The target is ecotin from Thiothrix.

Target sequence: MSALKLMSASFFVAATTAILPITQAASPPAVQPPGPVDMSVTMKPFPKPHPNDNRLVIRLPKRQNEATLLVRVTPGKHTQVDCNTRAYSGELETKTAQGWGYDFYVLRTDGKAMSTMMACPPNSSQMRFVPVTSAQQTLTYNSRMPLVYYVPKGFTVNYEVFVPQHRGTAKPE

Starting minibinder sequence: GDFLKAIDPLFAPFLSKEKRRRLREVLKDLPPDEQEFLKTFLESADPGQRRRRMERFLRSRFKGEELRDALAILQ

Structure prediction before any mutation:
Amino acid sequence: MSALKLMSASFFVAATTAILPITQAASPPAVQPPGPVDMSVTMKPFPKPHPNDNRLVIRLPKRQNEATLLVRVTPGKHTQVDCNTRAYSGELETKTAQGWGYDFYVLRTDGKAMSTMMACPPNSSQMRFVPVTSAQQTLTYNSRMPLVYYVPKGFTVNYEVFVPQHRGTAKPE
Amino acid sequence: GDFLKAIDPLFAPFLSKEKRRRLREVLKDLPPDEQEFLKTFLESADPGQRRRRMERFLRSRFKGEELRDALAILQ
């Protein structure tokens, strides 16, 4: 990919416009409109859920500079809570699709939320997404492969996409 | 389709031409839908992770001496 081979003989020295084509690592990703969601990858590798579970699938849309993006996935449940409710207990188990080598994730939880013991203001109960905080994971952004989660019925997974804001280089001191 | 041809660009940084040929021989009998899944799995990885992903596929698919022979290709 040498730009030097494409330039005329008149001194490729002006290759300052050679533009370091921004390698994926060379520029911060801008917020870009998402591309299409690729549905072509089959769910065949992933087992059917047990009757008490749902299989939930995240398929991320294609984006520029995906290698610089992260996805934080948080299992949880929408729950009527007061000021004391903190999180469900649980863990996220990584399993491998037998015969295929690709990971999927299984939420293990007893369905019990951890709570403090404070007096709450009157009428402060509301519906909130209560996370299984210990089951949160951060993954690289990949629009070509599904993220596959098995959770007990009533639970779901939320996700957030993180975009770098700044990039710098360490200085000696 | 073109999964077996993709072995070259995917693994040329890591594997000799002979090892890539041997890898194609191991993979040629996969059903087409499985070849397409594996192609996407490998292509979506950073180059530094491709050997590890191939190893994981091989370990999930093969056993015993067949597995040992296949893993040796990746060394």

All structures and binding outcomes here were predicted computationally, and none was measured.

## Candidate 1: Asp33→Tyr + Ser44→Ala

In the binder's helix 3, Asp33 formed a salt bridge with target Lys44, while Ser44 hydrogen-bonded to target Asn142 and rested against target Arg144. The variant was predicted to bind far less tightly than the starting design. It had no reliable pose, but losing two polar links was a plausible cause. The starting design remained the template, the best design so far and the parent of the next candidate.

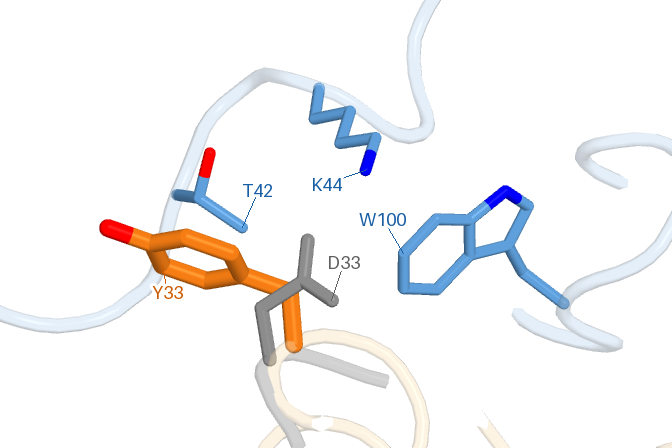
Asp33→Tyr overlaid on the earlier pose, with the old side chain gray, the new one orange, and target Thr42, Lys44 and Trp100 blue. Only one of the repeated predictions is pictured each time, with dashes for its possible hydrogen bonds; the description keeps to bonds found in a majority of the models.

## Candidate 2: Glu34→Pro

Binder Glu34, in helix 3, lay against target Trp100. Per the model, proline probably boosted affinity. It kept that contact, while binder Asp33 gained packing against target Lys44 and binder Arg56 lost a hydrogen bond to target Thr96. Proline's rigid, nonpolar ring may have suited the neighboring indole. This candidate became the template.

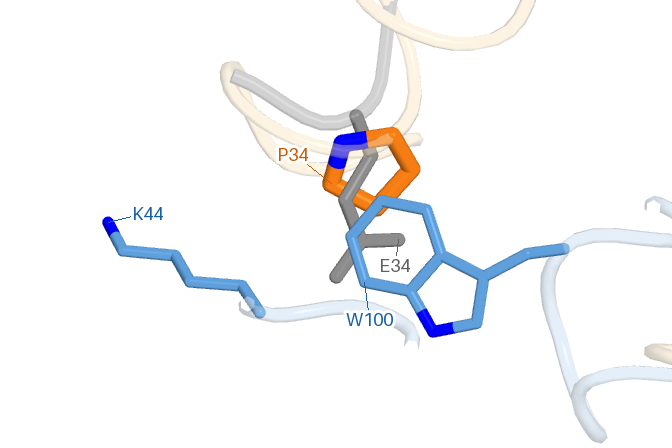
Glu34→Pro beside target Lys44 and Trp100.

## Candidate 3: Ser60→Leu

Binder Ser60, in helix 4, nestled against target Gly99 and hydrogen-bonded to the target backbone at Gly99, Trp100 and Gly101. With leucine, predicted engagement waned sharply, and the mutation was dropped. No dependable pose emerged. Leucine has no hydroxyl and was probably too bulky for such a close approach to the backbone.

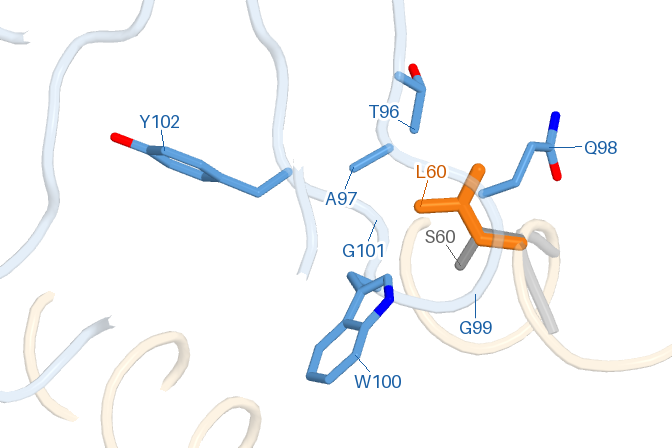
Ser60→Leu overlaid on the earlier pose, with target Thr96 through Tyr102.

## Candidate 4: Phe41→Met

Binder Phe41, in helix 3, touched target Gly101, Tyr102 and Met145. The methionine variant was expected to bind more tightly than the template. Met41 retained only the Tyr102 and Met145 contacts, and binder Arg56 lost its hydrogen bond to the backbone of target Gly101. A flexible hydrophobic chain may have fitted more comfortably than a rigid ring, even while touching less. Met41 joined Pro34 in the template.

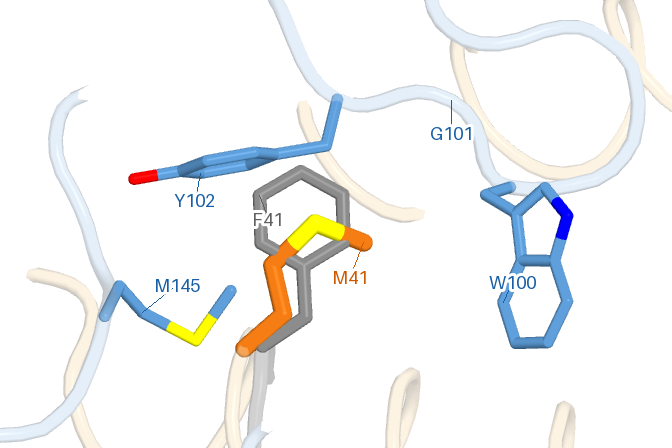
Phe41→Met among target Trp100, Gly101, Tyr102 and Met145.

## Candidate 5: Asp33→Gln + Phe37→Trp

Binder Asp33 paired with target Lys44 and touched target Trp100. One helical turn along, Phe37 sat among target Val41, Pro45, Trp100, Tyr102 and Met145. The model indicated that the pair probably lowered affinity greatly, so the template stood. The binder could not be placed confidently. Lost charge, crowding by the larger ring, or both could have been responsible.

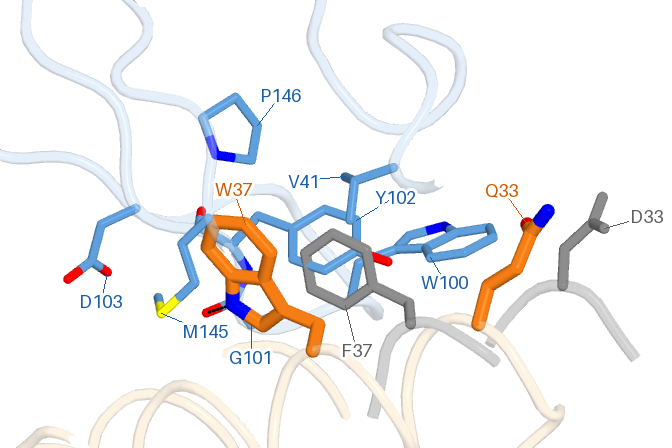
Asp33→Gln + Phe37→Trp, with target residues including Val41, Trp100, Tyr102 and Met145.

## Candidate 6: Asp46→Pro

Asp46 lay in a binder loop and made no consistent contact with the target. Modelled engagement fell steeply with proline, and this candidate was set aside. Pro46 had no regular partner on the target either, so the contacts did not explain the loss.

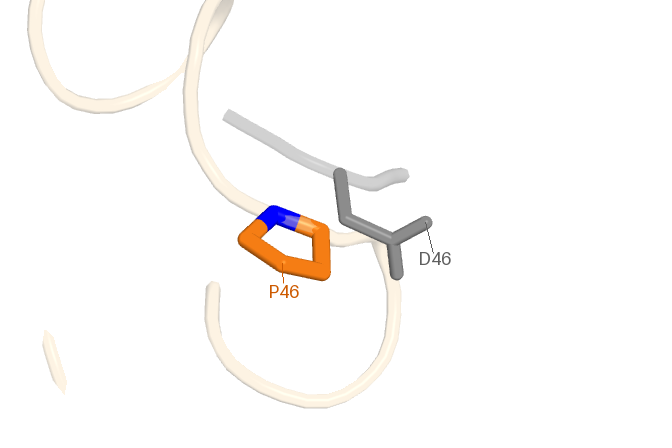
Asp46→Pro, with no target residue near enough to draw.

## Candidate 7: Phe37→Val

Binder Phe37 spanned the target's hydrophobic patch of Val41, Pro45, Trp100, Tyr102 and Met145. The valine variant was predicted to bind much less tightly than the template. Val37 reached only target Trp100, and binder Met41 and Ser60 lost their packing against target Met145 and Gly99, respectively. Binder Arg56 gained packing against target Thr96, Gly101 and Asp103, apparently without compensating. Valine was probably too short to fill the patch, and Phe37 stayed.

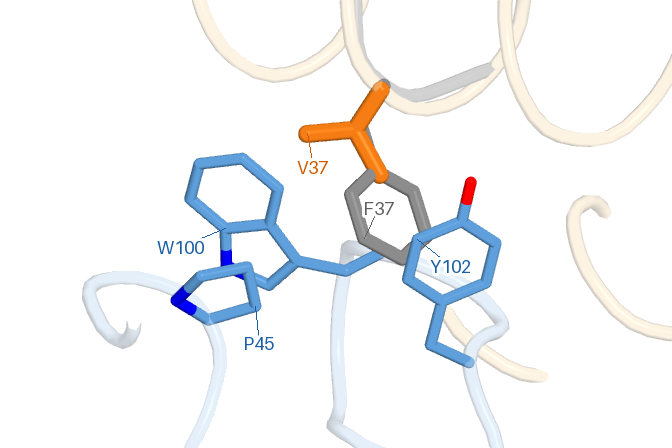
Phe37→Val near target Pro45, Trp100 and Tyr102, with the old binder overlaid on the new pose.

## Candidate 8: Ser44→Asn + Arg56→His

Binder Ser44 contacted target Asn142 and Arg144. In helix 4, Arg56 hydrogen-bonded to target Thr96 and formed a salt bridge with target Asp103. Per the model, these mutations probably cut affinity severely, and neither was kept. The pose was uncertain. Histidine, shorter and mostly neutral, would struggle to maintain the salt bridge, though Asn44 may also have contributed.

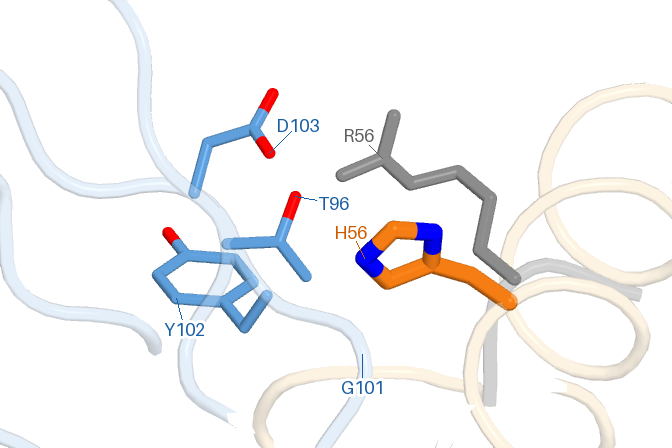
Arg56→His overlaid on the earlier pose, near target Thr96, Gly101, Tyr102 and Asp103.

## Candidate 9: Glu43→Gln

Binder Glu43, in helix 3, formed a salt bridge with target Arg144. Computed engagement by the glutamine variant waned markedly, leaving the template unchanged. No convincing pose was found. Glutamine has nearly glutamate's shape but no charge, which suggested that the charge mattered.

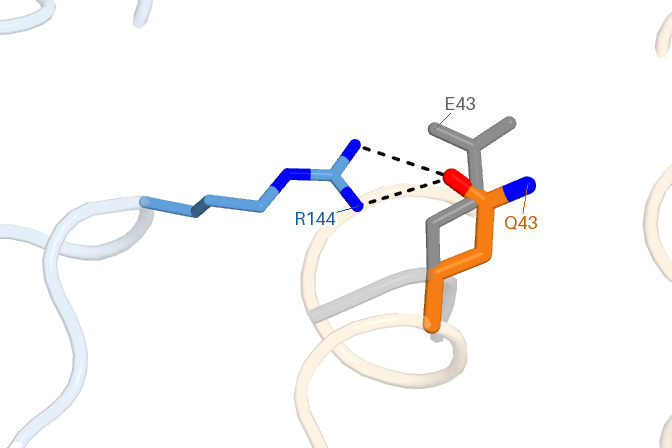
Glu43→Gln beside target Arg144.

## Candidate 10: Glu43→Leu + Ser44→Thr

Both binder residues met target Arg144, and Ser44 also hydrogen-bonded to target Asn142. The variant was expected to bind far more weakly than the template and was discarded. Its placement was unresolved. Leucine cannot form a salt bridge, and threonine's extra methyl might have crowded the site, but their effects could not be separated.

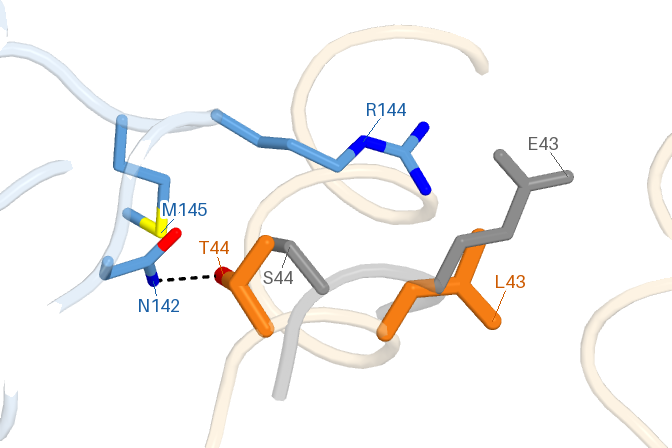
Glu43→Leu + Ser44→Thr near target Asn142, Arg144 and Met145.

## Candidate 11: Gln35→Lys

Binder Gln35 belonged to helix 3 but had no lasting target contact. According to the model, lysine probably lowered affinity a great deal, so glutamine stayed. With no trustworthy new pose and no old contact to lose, the result went unexplained.

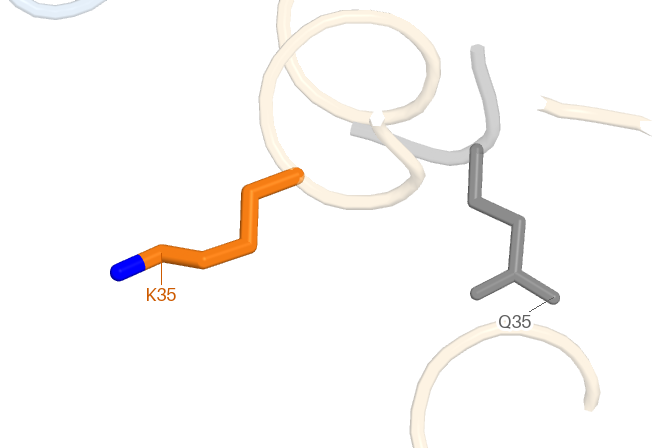
Gln35→Lys overlaid on the earlier pose, with no target residue close enough to show.

## Candidate 12: Phe37→Trp + Ser44→Asp

Binder Phe37 occupied the hydrophobic patch around target Trp100 and Tyr102, while Ser44 hydrogen-bonded to target Asn142. Predicted engagement dropped steeply, and the template was retained. No pose was reliable enough to read. Tryptophan had also featured in candidate 5, hinting that it was too large, but in both cases the accompanying mutation could have caused the loss.

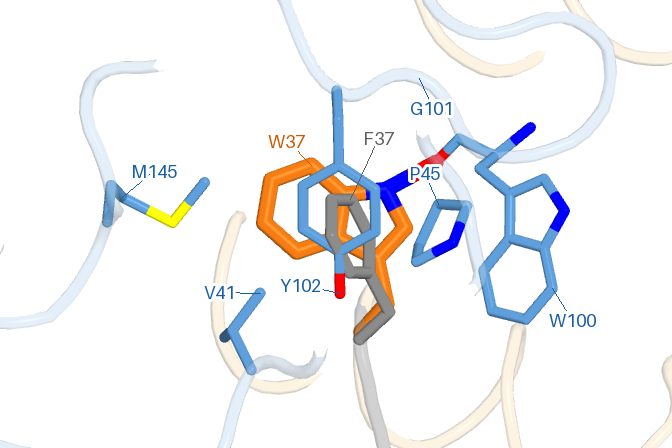
Phe37→Trp among target residues including Val41, Pro45, Trp100 and Tyr102.

## Candidate 13: Pro9→Arg + Asp46→Pro

Neither Pro9, in the binder's helix 1, nor its loop residue Asp46 touched the target consistently. The variant was predicted to bind more tightly than the template. The new residues also lacked stable target contacts, but binder Phe37 now reached target Phe46.

Because Asp46→Pro alone had fared badly, the comparison pointed to Arg9, acting either by itself or together with Pro46. Removing a helical proline may have steadied the fold, although the contacts could not establish this. Both mutations entered the template.

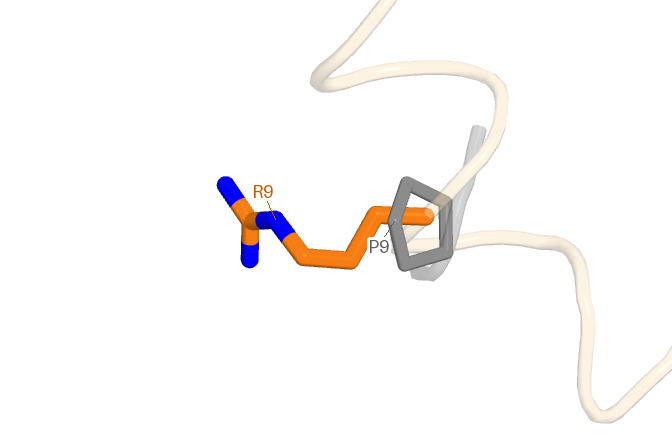
Pro9→Arg, with no target residue within drawing distance.

## Candidate 14: Glu43→Gly

Binder Glu43 still paired with target Arg144. Per the model, glycine probably reduced affinity, and it was not adopted. Gly43 only grazed that arginine, and binder Phe37 lost touch with target Phe46. As with glutamine and leucine, the missing negative charge was a likely cause.

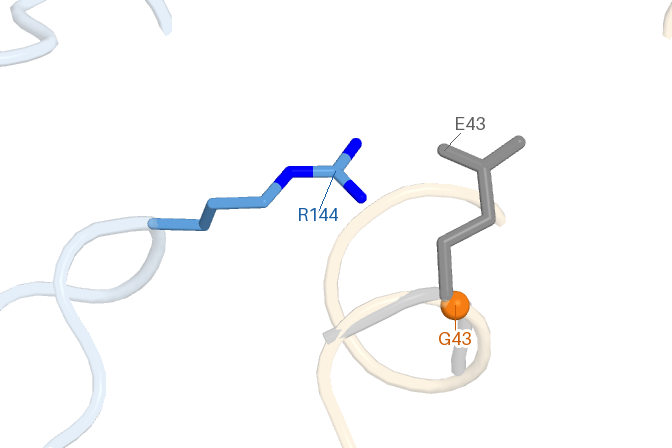
Glu43→Gly next to target Arg144.

## Candidate 15: Arg56→Tyr

Binder Arg56 held a hydrogen bond to target Thr96 and a salt bridge with target Asp103. Modelled engagement waned greatly with tyrosine, so arginine stayed. Although the pose was undetermined, a neutral ring probably could not replace a long, positive side chain facing an aspartate.

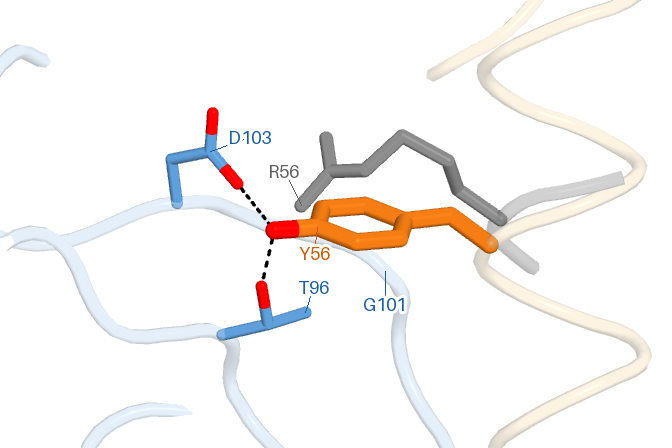
Arg56→Tyr near target Thr96, Gly101 and Asp103.

## Candidate 16: Arg61→Leu

Binder Arg61, in helix 4, leaned on target Gly99 and hydrogen-bonded to its backbone. The leucine variant was expected to bind less tightly than the template and was not kept. Leu61 scarcely reached that glycine, and binder Arg56 lost its hydrogen bond to target Thr96. The site seemed to favor a long hydrogen-bond donor.

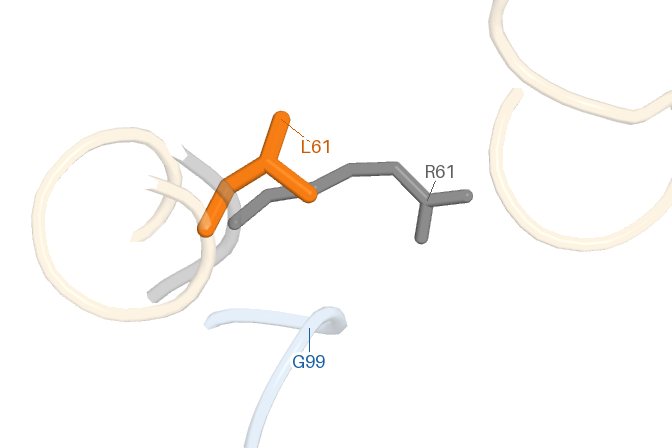
Arg61→Leu beside target Gly99.

## Candidate 17: Asp33→Glu + Pro34→Glu

Binder Asp33 formed a salt bridge with target Lys44, and both it and Pro34 touched target Trp100. The model suggested that the pair probably left affinity about the same, and the template stood.

Glu33 kept the salt bridge, while only Glu34 touched target Trp100. Binder Met41 and Arg56 gained packing against target Gly101, and Arg56 traded its hydrogen bond to target Thr96 for packing. Binder Phe37 and Ser60 lost packing against target Phe46 and Gly99, respectively. Preserving the charge at position 33 may have helped, and Glu33 may have offset the loss of proline.

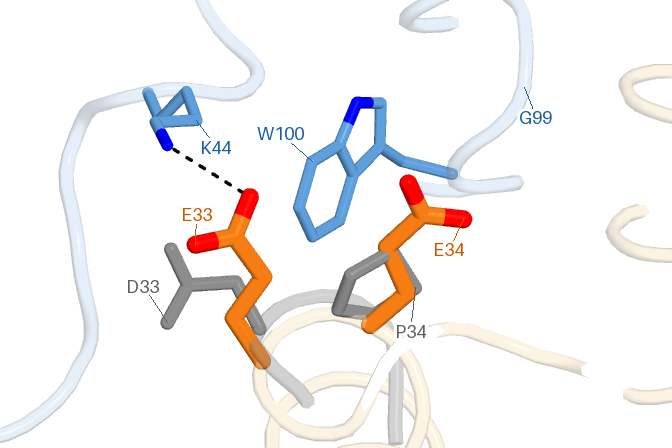
Asp33→Glu + Pro34→Glu near target Lys44, Gly99 and Trp100.

## The final design

Candidate 13 was the best overall. It carried Pro9→Arg + Glu34→Pro + Phe41→Met + Asp46→Pro and was predicted to bind far better than the start, with a confidently modelled interface.

Final sequence: GDFLKAIDRLFAPFLSKEKRRRLREVLKDLPPDPQEFLKTMLESAPPGQRRRRMERFLRSRFKGEELRDALAILQ

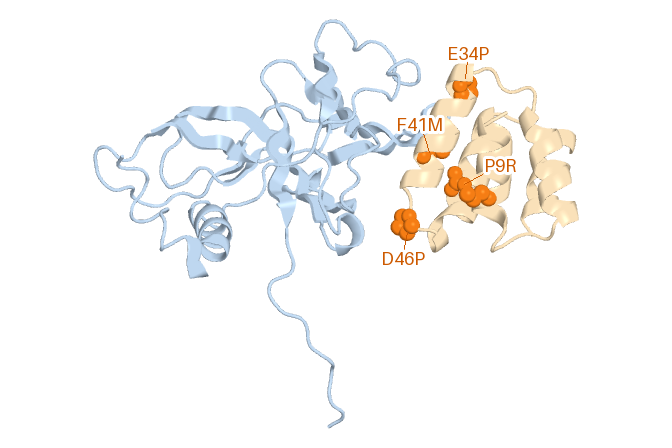
The final complex, with the target pale blue, the binder pale orange and side chains that differ from the start as orange spheres.

## What this target wants

The predictions favored a hydrophobic center on binder helix 3, with Phe37 filling the patch around target Trp100, Tyr102 and Met145, flanked by Pro34 and flexible Met41. Binder Thr40 and Phe57 added packing but were never varied.

Around that center, they favored acidic residues at binder positions 33 and 43, facing target Lys44 and Arg144, and arginine at 56, facing target Asp103. Small Ser60 and long Arg61 supplied hydrogen bonds to the target backbone around Gly99. Binder Ser44 bonded to target Asn142, though it and Asp33 were changed only in double mutants.

The predictions argued against neutralizing those charges, shrinking Phe37, putting bulk at binder position 60 and, less certainly, enlarging Phe37. They also disfavored Gln35→Lys, and Asp46→Pro without Pro9→Arg, so even binder positions with no direct contact called for care.